A phenylalanine in a loop near the N terminus marked the binding site on the target, a phage tail tube protein from Ornithinimicrobium. The binder was a 94-residue minibinder. All structures and binding outcomes came from computation, and none was measured.

Target sequence: MSITATEAVFNSSYRLDVSDDDGTTWTPIAGLNSFSPTTATTTADNSDFNSGQYGSDVPTQKKVAVTATVIRRHDGTAYDAGQELVRVSAEDGSLLRYRWYDSGFVGGESKEADAYAQWAPQGGNQTTLQNINITLNVQGKPESVAHPDAP

Starting binder sequence: SLDNYSDEEILIYLVFALEDILYEHPDKLKGLKKEYFKEFLSKKNKKISIKDVRDFLKKFSDEDRYKIVKIALKKAFGIDDEEEVKEFLDSLLN

Here is the predicted structure of the unmutated complex.
């Protein structure tokens, strides 16, 4: 073993947890490699590409999409429980509750929201790391909540 | 076996295993200073070297280092063999 000079780059200190009981219990999602709590998309109706849709002052409706990547995790007998909750909810279209927080410091962002998930394995990938793209289509406005690591 | 992984992949899986233990199985860390795990894992938004892992492990006793690495290798790679765990830990520390 000659691992002594090795280094790797990590892209996020965020944690993402999922609940199937409306936030009563939280299941951590393992392997979170990147996280973007951004992207409010303002969409004017289905007439987005009809005449009149190019104005910048159309009434705004914020739509929050949270994007993340995870490395597929298992313990040798079962896949990560948090990842499985997301994967199954994406398949059956169910609404689950999510929380995300910056675990890098206790004053970090800390939010909760209900969301529909998308689960997109990066197929055709030639690395040994299986990355999964998770998209959370957040319903309503994310709520600011107490940071889980706060005393 | 670790022969199927690059050194960078081993480091990545090791760091994620340490995170998985902290957040998913905190009872396995009973009696250990979890603040050392949080301080180390707070670096996940930047580069982590094997030296960072070594410095983290050196904050613990010899017994606790072995316990941490044993759990991490089982979590990351399914390695249970005590000789393999000892060899890996020695390579990390030296």
């Amino acid at each position: 073993m000659s691992i002594t000079a090795t280094e790797a780059v990590f892209n996020s200190s965020y944690r993402l947890d999922v609940s199937d009981d409306d936030g009563t219990t939280w299941t951590p999602i393992a392997g979170l490699n990147s996280f973007s709590p951004t992207t409010a998309t303002t969409t004017a109706d289905n007439s987005d590409f009809n005449s009149g849709q190019y104005g910048s002052d159309v009434p705004t409706q914020k739509k929050v999409a949270v994007t993340a990547t995870v490395i597929r995790r298992h313990d040798g007998t079962a896949y990560d429980a948090g990842q499985e909750l997301v994967r199954v909810s994406a398949e059956d279209g169910s609404l689950l509750r999510y929380r995300w927080y910056d675990s890098g410091f206790v004053g970090g962002e800390s939010k909760e929201a209900d969301a529909y998930a998308q689960w997109a394995p990066q197929g055709g990938n030639q690395t040994t790391l299986q990355n999964i793209n998770i998209t959370l289509n957040v319903q309503g406005k994310p709520e600011s909540v107490a940071h889980p690591d706060a005393p | 076996s670790l022969d199927n992984y690059s050194d960078e992949e081993i480091l990545i899986y090791l760091v994620f295993a340490l995170e998985d233990i902290l957040y998913e199985h905190p009872d396995k860390l009973k009696g250990l200073k979890k603040e050392y795990f949080k301080e180390f894992l707070s670096k996940k938004n930047k580069k982590i070297s094997i030296k960072d892992v070594r410095d983290f492990l050196k904050k613990f006793s010899d017994e606790d280092r072995y316990k941490i690495v044993k759990i991490a290798l089982k979590k990351a790679f399914g390695i249970d063999d005590e000789e393999e765990v000892k060899e890996f830990l020695d390579s990390l520390l030296n």

That phenylalanine, target F10, was surrounded by binder I12, V15 and F16 from helix 1, K44 from helix 2 and I48 from a short strand. Binder residues 44 to 50 ran alongside target residues 6 to 12, joined by backbone hydrogen bonds. Each mutant was made from the baseline, the best design at that point, and compared with it.

By the model's reckoning, the D20->E, L32->I, I50->Y mutant was a stronger binder than the starting design. In helix 1, E20 kept the aspartate's contact with target A30 and salt bridge to target R73, and also packed against that arginine. In helix 3, Y50 kept the backbone hydrogen bond to target T6 and extended its packing from I3 and T4 to T6. Binder loop position 32 made no steady contact either way. The longer side chains at 20 and 50 may have helped, though neither was tested alone. All three mutations entered the baseline.

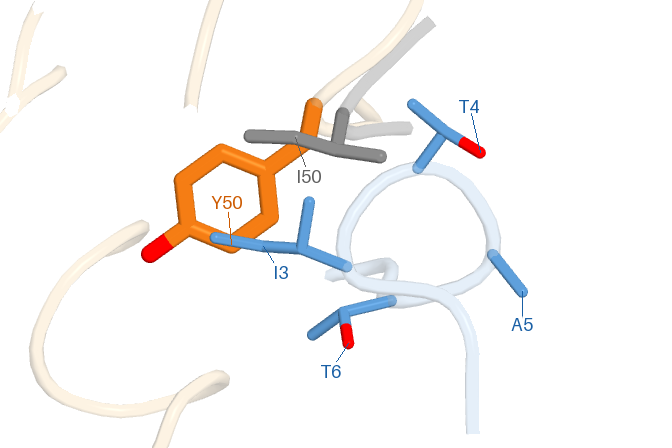
Binder I50->Y beside target I3, T4, A5 and T6, with the old side chain gray, the new one orange and target residues blue. Dashes in these pictures mark polar contacts in a single prediction; some don't hold up in repeat predictions, and the text doesn't count them.

The predicted affinity conferred by L11->P, K44->I and K74->Y trailed far behind the baseline's, and the model found no reliable placement for the binder. L11 had packed on target T6, E7 and A8 from helix 1, which proline could distort. K44 had hydrogen-bonded to the target backbone at L32, which an isoleucine side chain cannot do. K74, in helix 4, had only grazed target D75.

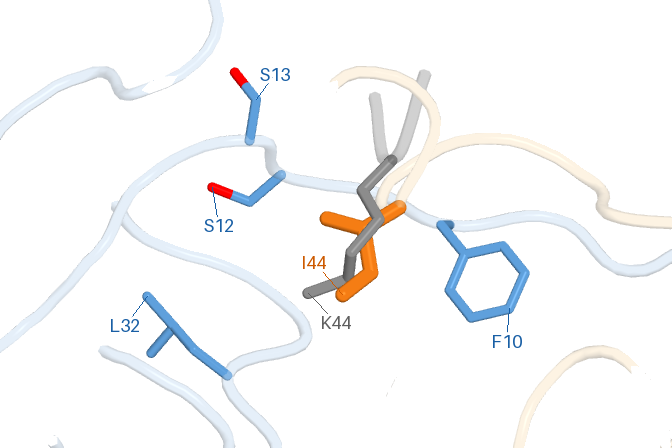
Binder K44->I, laid onto the baseline pose, with target F10, S12, S13 and L32.

The D7->Y, K44->D mutant was predicted to bind much worse, and its position on the target was uncertain. D7, in helix 1, had rested against target T6. Lysine can span an aromatic ring such as target F10 and donate hydrogen bonds to carbonyls beyond it, whereas a short, negative aspartate is suited to neither task.

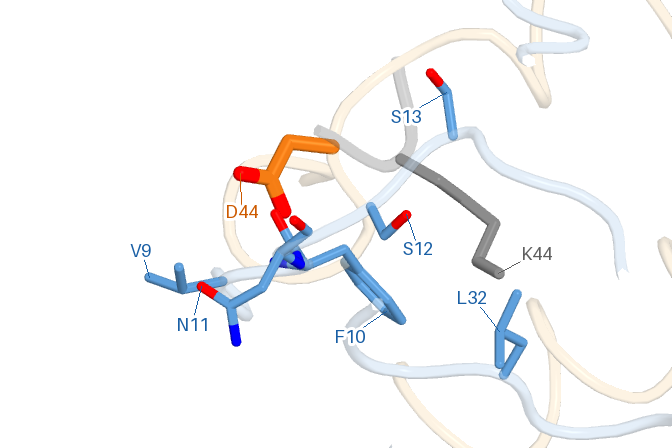
Binder K44->D, laid onto the baseline pose, with target V9 to S13 and L32.

With E8->D and K38->R, the complex was computed to hold together far less tightly, with no dependable geometry. E8, in helix 1, had only brushed target T6 to A8, while K38, in helix 2, had formed a salt bridge with target D149. Both mutations preserved charge, and the contacts did not explain so large a loss.

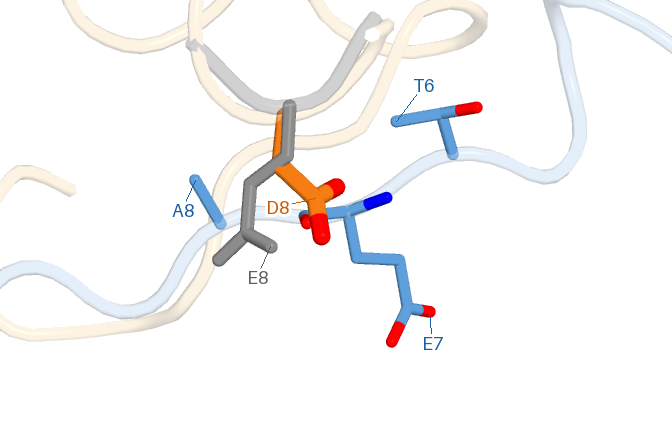
Binder E8->D, laid onto the baseline pose, with target T6, E7 and A8.

Predicted affinity after Y13->L and K47->A stood far above that of the baseline. Y13, in helix 1, had packed on target I71 and L129 and hydrogen-bonded to the T128 backbone; leucine kept only the L129 contact. In the strand, K47 had formed a salt bridge with target E7 and packed on V9, both of which alanine scarcely reached. Binder I12 regained a contact with target F10 that the first mutant had lost. Smaller side chains may have let the binder settle better, but the contacts, mostly losses, gave no clear explanation. Both mutations were carried forward.

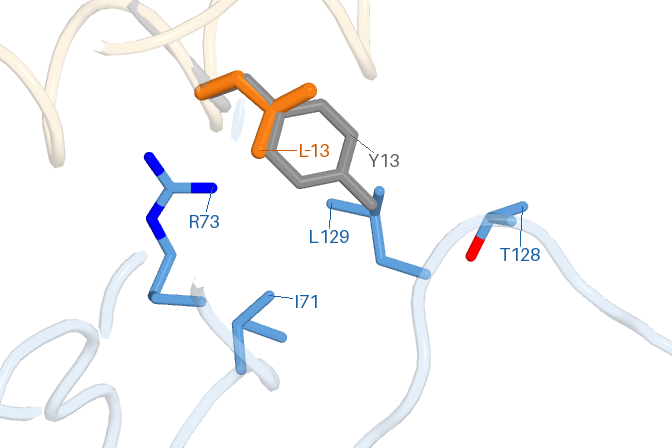
Binder Y13->L with target I71, R73, T128 and L129.

The binder carrying K44->L and K75->R was predicted to underperform the new baseline by a wide margin. Leucine still packed on target F10 and kept the main-chain hydrogen bonds to N11 and S12, but lost the lysine's side-chain bonds to the S12 and L32 backbone. Position 75, in helix 4, remained at the fringe of target R73 to D75. Binder D7 and Y50 also lost contact with target T6 and I3, respectively. The result suggested that hydrophobic packing at 44 could not replace the amino group.

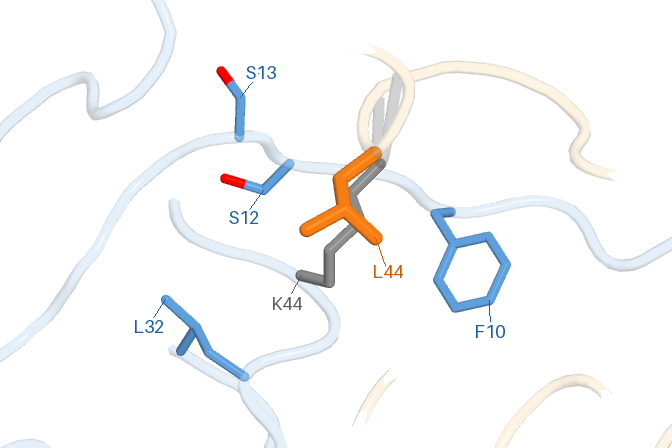
Binder K44->L with target F10, S12, S13 and L32.

The model rated the Y5->F, A47->K, I48->L mutant a far weaker binder and could not place it reliably. Binder Y5, in a loop, had made no steady contact. I48 had packed on target F10 and shared a backbone hydrogen bond with A8. Leucine lacks the beta branching that favors strands, and the restored lysine reversed part of the earlier paired change, so either may have contributed.

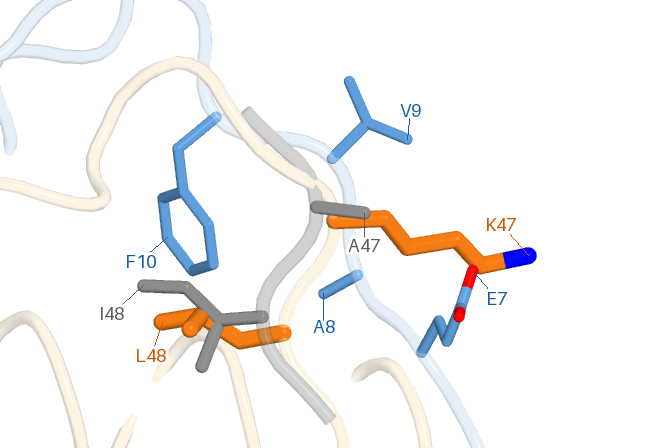
Binder A47->K and I48->L, laid onto the baseline pose, with target E7 to F10.

The computed affinity of the I12->L, A47->I, S91->L mutant fell far short of the baseline's, with no trustworthy arrangement of the chains. I12 had lain against target A8, F10 and L129, where even an isomer might fit poorly. A47 had made only glancing contact with target E7 to V9, as had S91, in helix 5, with target I3, and both gained bulk.

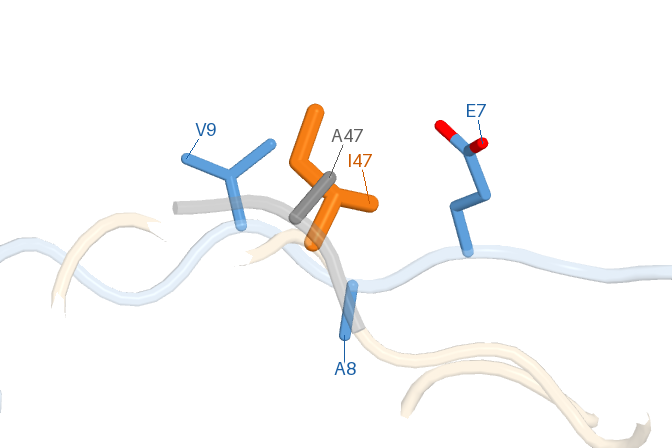
Binder A47->I, laid onto the baseline pose, with target E7, A8 and V9.

The E24->T, K44->L, S49->W mutant was expected to bind much more poorly, and its docking was unresolved. E24, in helix 1, had packed on target P28 near the like-charged D80. Any relief from removing that charge was outweighed, perhaps by the loss of the K44 amino group or by tryptophan crowding the strand where S49 had just skimmed target T6 and E7.

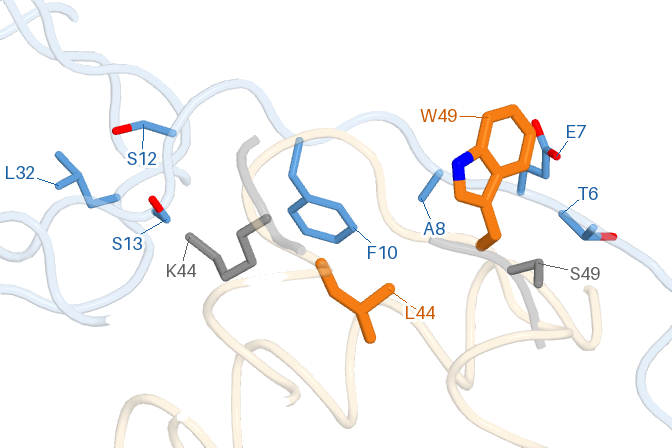
Binder K44->L and S49->W, laid onto the baseline pose, with target T6 to A8, F10, S12, S13 and L32.

The complex formed with E20->D and S49->T was predicted to be less tight than the baseline's. Aspartate kept the salt bridge to target R73 but no longer packed on A30, while threonine gained packing on target E7. Together with the first mutant, this suggested that the extra methylene of glutamate was useful, although position 20 never changed alone.

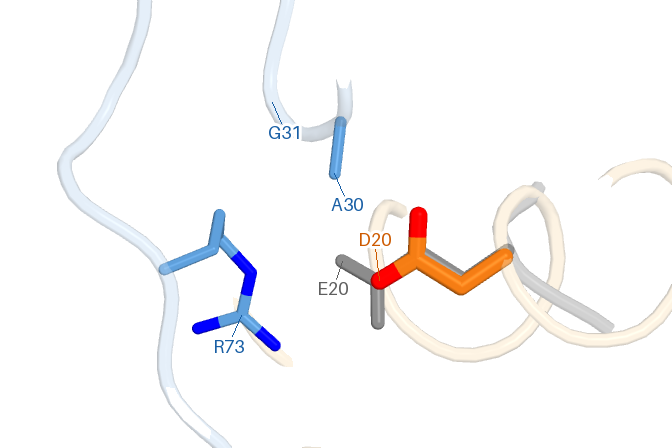
Binder E20->D with target A30, G31 and R73.

Modelled affinity after K44->Y and Y50->L stood far below the baseline's, and no credible complex emerged. A rigid ring at 44 was unlikely to reproduce the lysine's bonds to the target S12 and L32 backbone, and leucine at 50 offered less surface to target I3, T4 and T6.

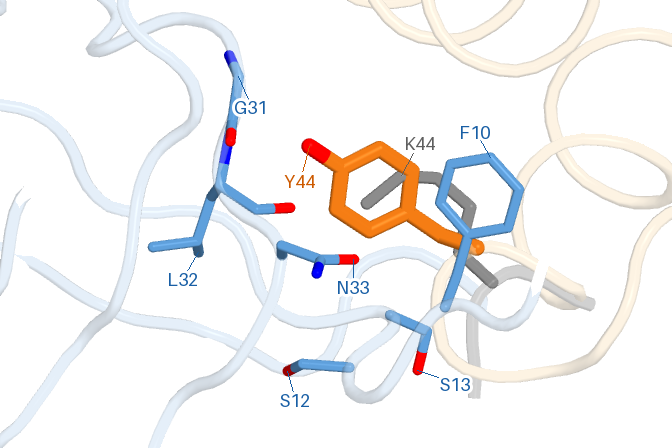
Binder K44->Y, laid onto the baseline pose, with target F10, S12, S13 and G31 to N33.

Carrying D7->Y, K44->D and K46->F, the binder fared far worse in predicted binding and had no well-defined position. The first two mutations had already done poorly together. Loop residue K46 had met target F10 through a backbone hydrogen bond, and an aromatic side chain there brought no rescue.

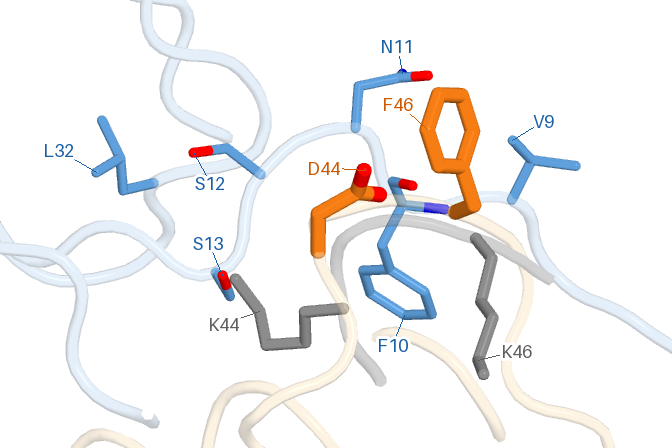
Binder K46->F and K44->D, laid onto the baseline pose, with target V9 to S13 and L32.

According to the model, the L2->I, E24->Y, K44->H mutant was a much weaker binder. Binder loop position 2 still had no steady contact. Y24 looked locally favorable, replacing the like-charge pairing with packing on target P28 and D80 and hydrogen bonds to D80 and the P28 backbone. H44, however, hardly reached target F10 and lost all the lysine's hydrogen bonds, including the main-chain ones to N11 and S12. That loss probably outweighed the gains at 24.

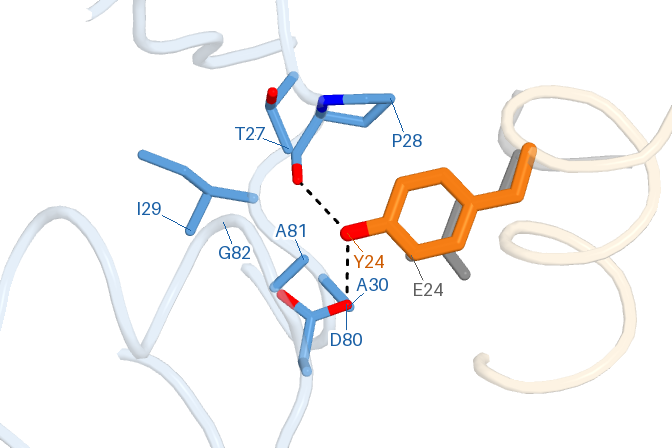
Binder E24->Y with target T27 to A30 and D80 to G82.

The affinity predicted for D7->N, E20->K and K38->R lagged far behind the baseline's, and the binding mode was indeterminate. Lysine at 20 put a positive charge where glutamate had paired with target R73, making repulsion a plausible cause. The milder changes, facing target T6 and D149, could not be excluded, particularly as K38->R had accompanied a large drop before.

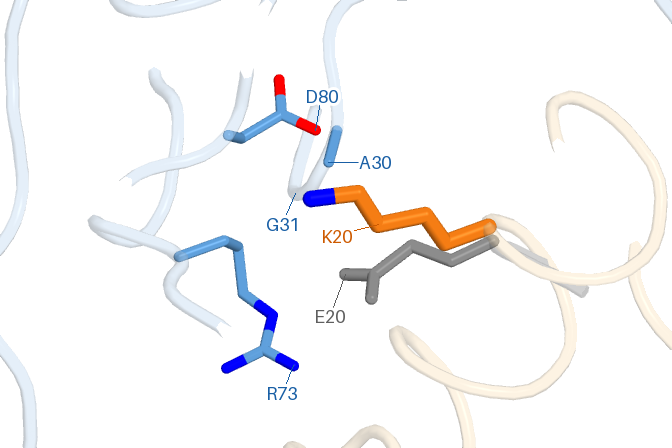
Binder E20->K, laid onto the baseline pose, with target A30, G31, R73 and D80.

The I12->L, I48->V mutant was computed to bind far worse, without a convincing placement. Both isoleucines had packed on target F10. One mutation moved a branch and the other removed a methyl group, which suggested that shape mattered around this ring as well as hydrophobicity.

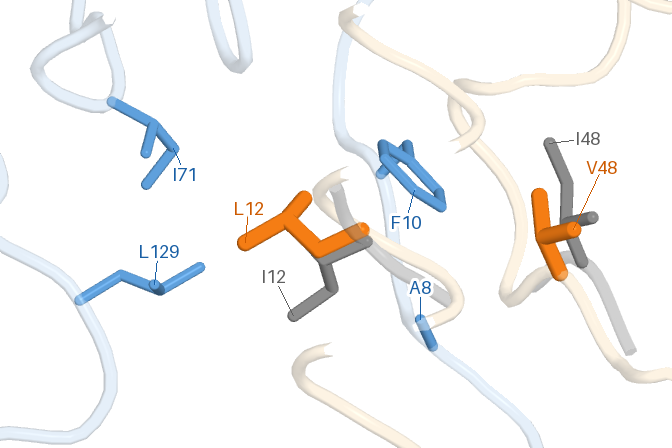
Binder I12->L and I48->V, laid onto the baseline pose, with target A8, F10, I71 and L129.

With E24->M and S91->H, the complex was predicted to be far looser, and its structure was uncertain. Methionine removed the negative charge near target D80 and could in principle have packed on P28, while S91 had been marginal to target I3. The contacts did not account for this result.

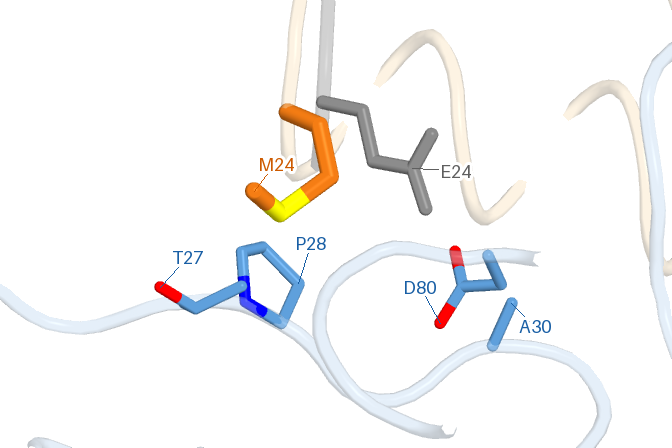
Binder E24->M, laid onto the baseline pose, with target T27, P28, A30 and D80.

The best design overall carried Y13->L, D20->E, L32->I, K47->A and I50->Y. It was predicted to bind far better than the starting design, through a confidently modelled interface.

Final binder sequence: SLDNYSDEEILILLVFALEEILYEHPDKLKGIKKEYFKEFLSKKNKAISYKDVRDFLKKFSDEDRYKIVKIALKKAFGIDDEEEVKEFLDSLLN

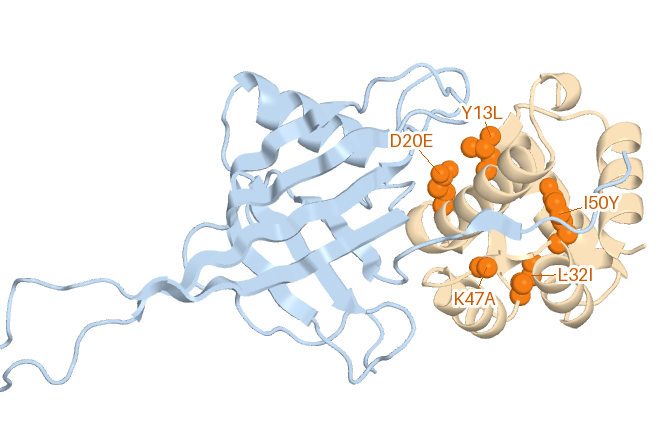
The final complex, with the target pale blue, the binder pale orange and side chains that differ from the start as orange spheres.

The predictions favored a binder that enclosed target F10 with closely fitted hydrophobic side chains (I12, V15, F16 and I48) and paired its backbone with target T6, A8 and F10 to S12. At binder position 44 they favored lysine, which both packed on F10 and donated hydrogen bonds to the target backbone; every mutant lacking it did far worse, though each carried other changes. They also favored glutamate at 20 against target R73 and A30, tyrosine at 50 over target I3, T4 and T6, and the smaller pair of leucine at 13 and alanine at 47. Salt bridges from binder E19 to target R15 and binder K38 to target D149 persisted in the best design. With the caution that mutations were always tested in combination, the predictions argued against a positive charge facing target R73, proline in helix 1, added bulk at binder 47, and even conservative reshaping of the side chains around target F10.